Side-chain replacements in a nanobody against an arrestin-like domain

The target was an arrestin-like N-terminal domain-containing protein from unclassified Planctomycetota. Every structure, and every gain, loss or lack of change reported here, was computed rather than measured.

Target sequence: MAKLGIELNGNKTVFAPGEPVEGRIEWHLDANPTALELSLLWYTSGKGTRDVGLCGTHRVEHPGSFGSDNFRFTLPPGPYSFSGRLISLIWTLELTSTPGDETVRQEIVLSPTGKEITLPAISPMPSGQDEPS

Starting nanobody: QVQLQESGGGLVQSGGSLRLSCAASRNAFYLHTMGWYRQAPGNQRELVASIRLSGSTDYVDSVKGRFTISRDIAENTVYLQMNSLNPEDTAVYYCKGQNTYRNELLRYWGKGTQVTVSS

The two are predicted to dock like this:
């Protein structure tokens, strides 16, 4: 079974500005991808303007069908995570394989103090649609 | 509910150019990966080009150097600039969008737009 994984050091998911986001990615795929790409980014969700910010990318060229690799990102001063009544700002790591559509995400929190908080519930995304063919 | 609407297809002579557009419905969702697939009669649907949130792109070999995928993140829209078209590019072109929710892949397809390249 094809599998992608993101493991954060110490299972840490809440961070302050400037803190390193460190961990490792793991993969066990049915075929050799050309590349794996791990991105650290934020996006808005809700009724407001859709916006995205890319913080960093970690790319593994010709990784083979299985393996692991370490990563480290440094978080910027902002924007901070929040969950509002109409709009939320969500930070996430996203690991994808190329080619293909294998992907996995790991949400994190960027807060002013870096202290553990309960991340507010985020509205579910709509279900995907079946392929037209 | 996310809906994808393609436009820009049509009839063009060999050597010509077309620009396809695909707009996702304006909703709360952001599509992490968008792309174009095509299907000629009697063939399986194949990837043409994709673009990820990071800006990374993939192309099938037969279109490299001739087609360029791009996106407008704020408008949740993806484009395919097709240059140096030949009759083998004739197909229905489908827009695809992808998200991941709680580690589950969600896929969205447009209804397709016809591209016909005459010799």
């Amino acid at each position: 079974m094809a599998k992608l994984g993101i493991e954060l050091n110490g299972n840490k998911t809440v961070f302050a500005p400037g803190e390193p986001v460190e961990g490792r990615i793991e993969w066990h795929l049915d075929a050799n991808p050309t590349a794996l790409e791990l991105s650290l980014l934020w996006y808005t969700s809700g009724k407001g303007t859709r916006d995205v910010g890319l913080c960093g990318t970690h790319r593994v060229e010709h990784p083979g069908s299985f393996g692991s690799d370490n990563f480290r990102f440094t978080l910027p001063p902002g924007p901070y995570s929040f969950s509002g009544r109409l709009i939320s700002l969500i930070w996430t790591l996203e690991l994808t394989s190329t080619p293909g559509d294998e992907t996995v995400r790991q949400e994190i929190v960027l807060s002013p103090t870096g202290k553990e908080i309960t991340l507010p519930a985020i509205s579910p995304m709509p279900s995907g649609q079946d392929e037209p063919s | 509910q996310v809906q994808l609407q393609e436009s820009g297809g049509g009839l063009v002579q060999s050597g010509g150019s077309l620009r396809l557009s695909c707009a996702a419905s304006r909703n709360a969702f952001y599509l992490h990966t968008m792309g174009w697939y095509r299907q000629a009669p009697g063939n399986q649907r194949e990837l043409v080009a994709s673009i990820r949130l990071s800006g990374s792109t993939d192309y099938v070999d037969s279109v490299k150097g001739r087609f360029t995928i791009s996106r407008d993140i704020a408008e949740n829209t993806v484009y395919l600039q097709m240059n140096s078209l030949n009759p083998e590019d004739t197909a229905v072109y489908y827009c695809k969008g992808q998200n991941t929710y709680r580690n589950e892949l969600l896929r969205y397809w447009g209804k397709g737009t016809q591209v016909t390249v005459s010799s």

Residues are numbered sequentially along each chain, without an antibody numbering scheme. The starting nanobody lay across the target's β-strands. Its CDR1 residue H32 met target Y43, E94 and R105. In CDR2, R52, S54 and S56 converged on target E37, while L53 rested against target V52. In CDR3, K96 formed a salt bridge with target D101, and T100 lay along target T103 and R105. Each step made one replacement in the running best, initially this design.

1. N99A, in CDR3, lowered predicted affinity. The asparagine had no consistent contact with the target, yet the alanine variant could not be placed reliably. Contacts do not explain this loss.

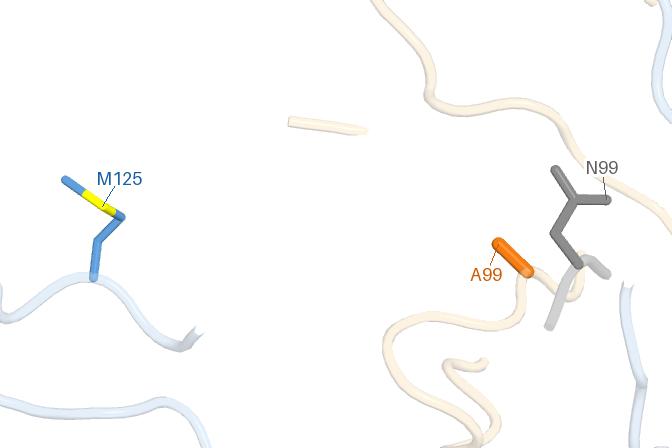
N99A near target M125, with the old side chain in gray, the new one in orange and target residues in blue. Throughout, dashed lines are the polar contacts of just the one model drawn; only those that persist from model to model count as bonds in the text.

2. N27L, in CDR1, was predicted to be deleterious. The asparagine had only grazed target loop residue R50, and with leucine the binding position became uncertain. A hydrophobic side chain may be poorly suited to this charged neighborhood.

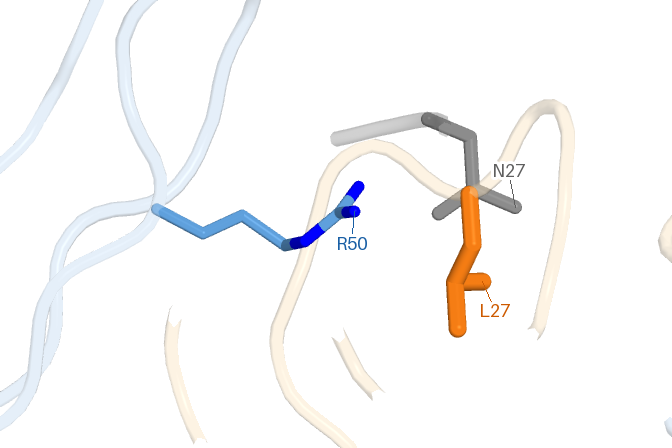
N27L beside target R50, with the variant overlaid on the earlier pose.

3. With Y101F, in CDR3, the modelled interaction got weaker. Only a hydroxyl was removed, from a residue with no lasting target contact, but no dependable pose emerged. The contacts offer no reason.

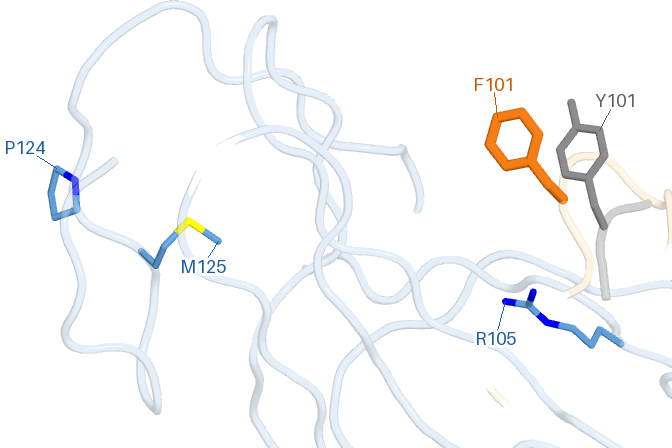
Y101F with target R105, P124 and M125.

4. R52I, in CDR2, reduced predicted binding. The arginine had formed a salt bridge with target E37, hydrogen-bonded to T98 and leaned on T96, though it also sat near the like-charged target R59. Isoleucine gave no trustworthy pose, perhaps because its β-branched shape fitted badly.

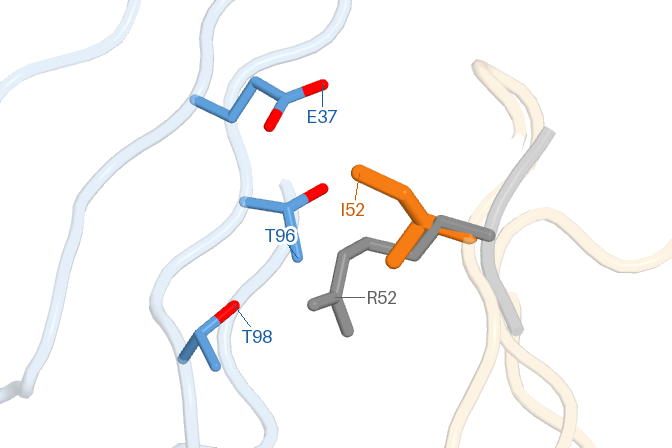
R52I with target E37, T96 and T98.

5. L53K, in CDR2, scored below the running best. Leucine had made a hydrophobic contact with target V52, whereas the lysine variant had no well-defined placement. A charge was probably unwelcome against that valine.

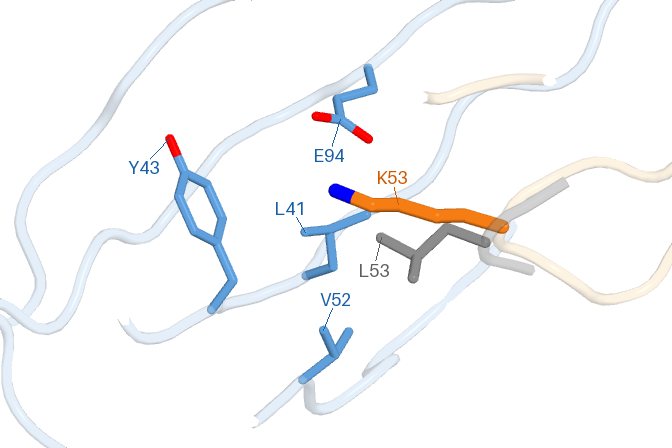
L53K with target L41, Y43, V52 and E94.

6. R52L raised predicted affinity and became the running best. The pose shifted, and leucine lay against target E37, giving up the arginine's salt bridge and hydrogen bond but also its proximity to target R59. Relief of repulsion cannot be the whole explanation, since isoleucine removed the same charge. Leucine branches farther from the backbone, so shape probably mattered.

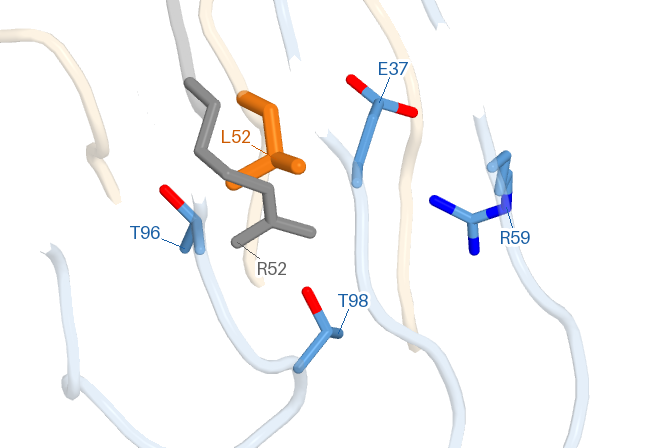
R52L with target E37, R59, T96 and T98.

7. R107D, in CDR3, was predicted to be deleterious. In the running best, which now carried L52, R107 formed a salt bridge with target D101. The aspartate variant could not be positioned with confidence, plausibly because that pairing was lost.

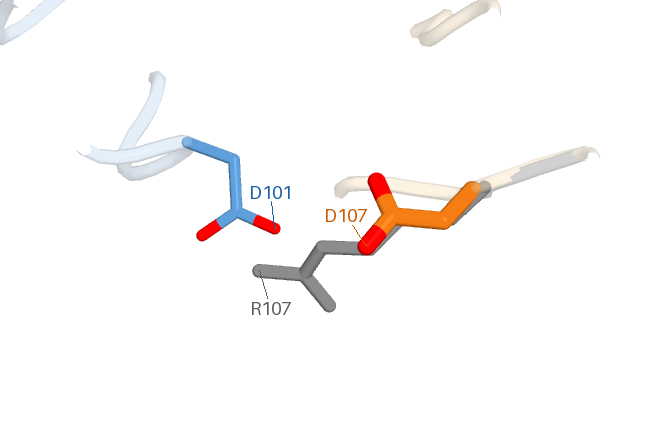
R107D near target D101, with the variant overlaid on the earlier pose.

8. H32D, in CDR1, made predicted affinity much lower. The histidine by now only brushed target E94, and aspartate left the pose unresolved. Placing one carboxylate near another may have been costly.

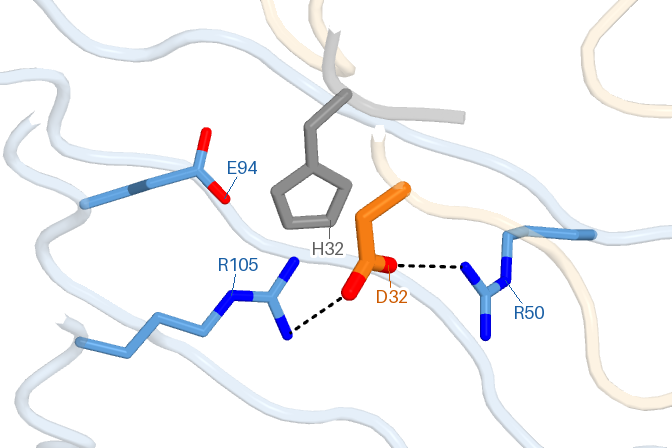
H32D with target R50, E94 and R105.

9. A28S, in CDR1, weakened the modelled interaction. Alanine had scarcely reached target R50, while the serine variant made a backbone hydrogen bond there. The pose moved, and binder Y30, H32 and L52 gained contacts with target R50, Y43 and T96, respectively. These additions leave the decline unexplained, and show that extra contacts need not make a better design.

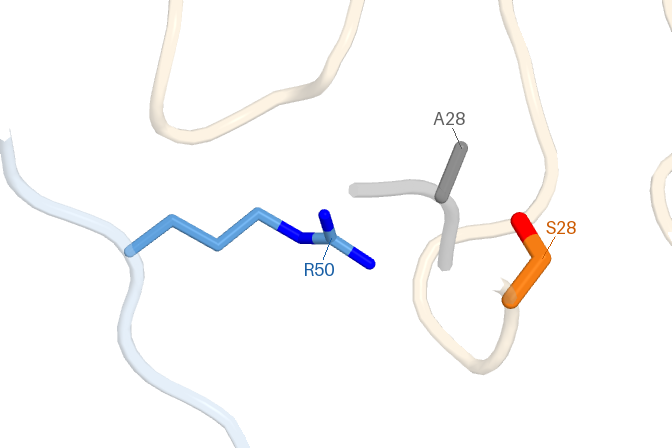
A28S beside target R50.

10. Predicted binding was reduced by T100E, in CDR3. Threonine had both rested against target R105 and made a backbone hydrogen bond with it. In a shifted pose, glutamate still touched R105 but lost the hydrogen bond and formed no salt bridge. The longer, charged side chain apparently fitted less well despite the opposite charge nearby.

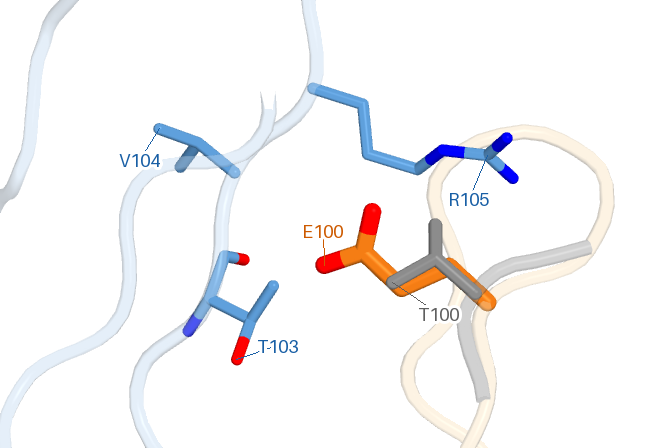
T100E with target T103, V104 and R105.

11. Y30H, in CDR1, scored far below the running best. Tyrosine had nestled against target Y43 and V52, and histidine yielded no reliable arrangement. Its smaller, more polar ring probably covered this hydrophobic patch poorly.

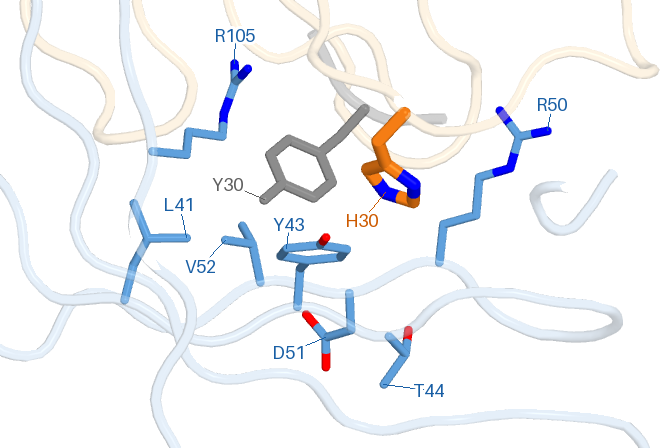
Y30H with target residues including L41, Y43, R50 and V52.

12. With S54W, in CDR2, the modelled interaction got much weaker. Serine had hydrogen-bonded to target E37, while the tryptophan variant found no convincing pose. The bulky ring likely crowded a site suited to a small hydroxyl.

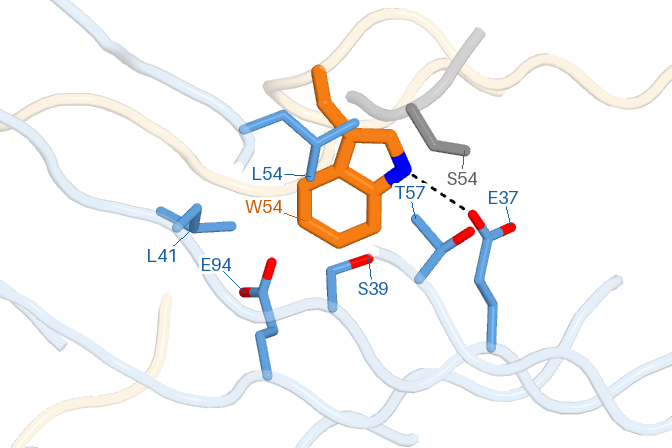
S54W with target residues including E37, S39 and L41.

13. H32R lowered predicted affinity. Where histidine had been at the edge of contact with target E94, arginine lay against it and formed a salt bridge. It also approached target R105, and that repulsion may have outweighed the new attraction.

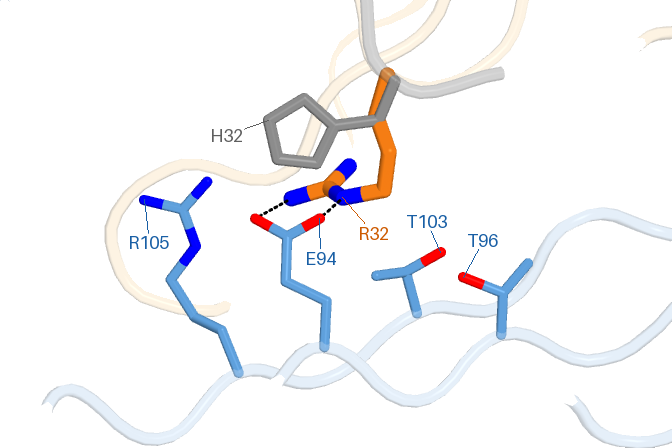
H32R with target E94, T96, T103 and R105.

14. R107V was predicted to be deleterious. The salt bridge to target D101 disappeared, and valine made no persistent contact in its place. A short, uncharged side chain presumably had neither the reach nor the chemistry needed.

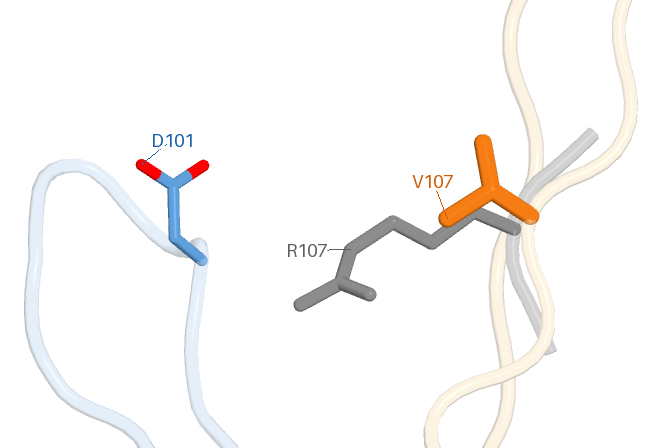
R107V near target D101.

15. R107N sharply reduced predicted binding. Asparagine could not reproduce the ionic pairing with target D101, and the pose was uncertain. All three replacements here pointed to the value of arginine, although contacts do not explain why asparagine fared worse than aspartate.

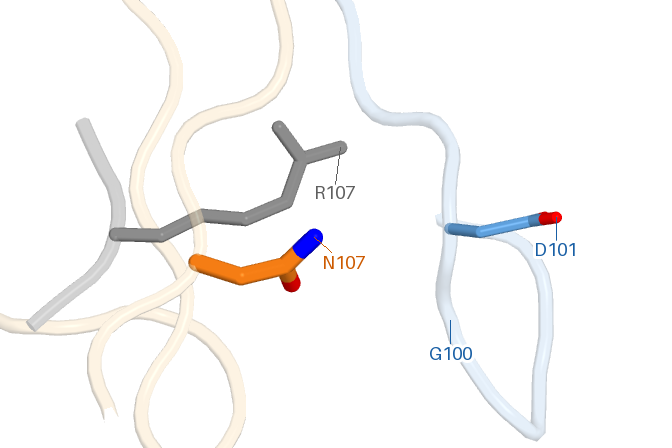
R107N with target G100 and D101.

16. H32W scored below the running best. Histidine's faint contact with target E94 gave way to a tryptophan with no stable partner. As the pose shifted, binder L31 gained contact with target Y43 and binder L52 with target T96, but binder Y30 lost its hold on Y43. The larger ring may have displaced CDR1.

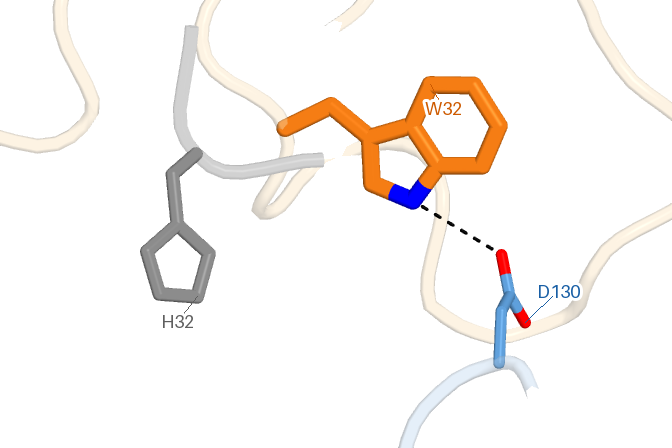
H32W with target D130, showing the old binder overlaid on the new pose.

17. D58Y, in CDR2, made predicted affinity much higher and was carried forward with R52L. Aspartate had touched target T34 and T98, and tyrosine kept both contacts while extending to loop residue P99. Aromatic rings pair well with proline and threonine methyl groups, which probably favored tyrosine over a carboxylate.

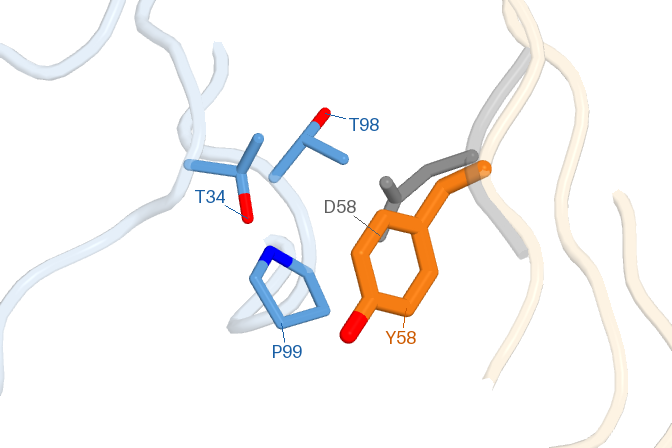
D58Y with target T34, T98 and P99.

18. T100V, made on R52L/D58Y, was predicted to be neutral and was not retained. Valine lost the backbone hydrogen bond to target R105 but touched both R105 and T103. Elsewhere, binder R26 gained a backbone hydrogen bond with target R50, and binder Q98 stopped resting against target D101. Valine's close match to threonine in shape may explain the tolerance.

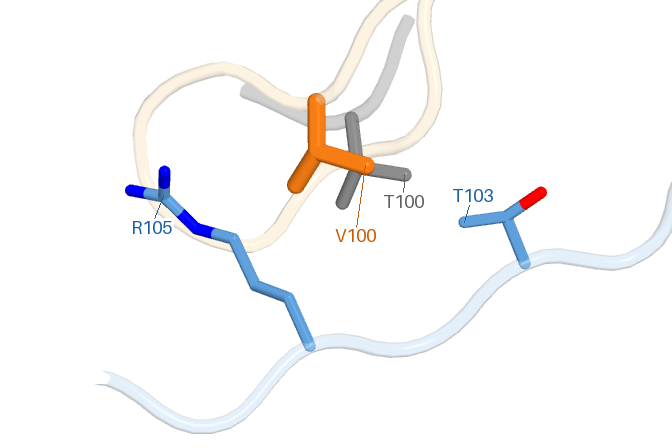
T100V with target T103 and R105.

The best design overall was R52L/D58Y, with a confidently modelled interface and predicted binding far above that of the start.

Final nanobody: QVQLQESGGGLVQSGGSLRLSCAASRNAFYLHTMGWYRQAPGNQRELVASILLSGSTYYVDSVKGRFTISRDIAENTVYLQMNSLNPEDTAVYYCKGQNTYRNELLRYWGKGTQVTVSS

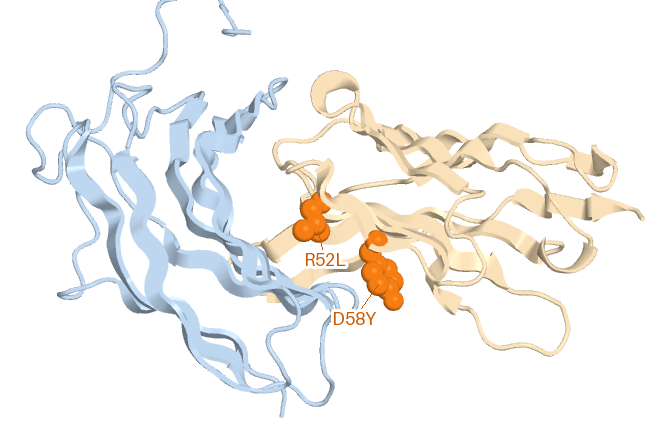
The final complex, with the target in pale blue, the nanobody in pale orange and the R52L and D58Y side chains as orange spheres.

For this target, the predictions favored hydrophobic cover in two places. One was the patch around target L41, Y43 and V52, served by binder F29, Y30 and L53, with Y30 also hydrogen-bonding to target E94. The other was target T34, T98 and P99, where tyrosine at binder position 58 gave the largest predicted gain. Around target E37, they favored leucine at binder position 52, alongside the small hydrogen-bonding S54 and S56.

In CDR3, the favored design offered positive charges to the target's acidic residues: K96 paired with target D101, and R107 paired with target E102 in the final model. Binder Q98 hydrogen-bonded to target T103 and the D101 backbone. Against target R105, binder position 100 accepted a compact threonine or valine. Histidine remained the best residue tried at binder position 32, near the oppositely charged target E94 and R105.

The predictions argued against charged side chains at binder positions 32, 53 and 100, tryptophan at 32 or 54, isoleucine at 52, histidine at 30 and losing the arginine at 107. They also favored keeping binder N27, A28, N99 and Y101, which had little or no direct contact when replaced.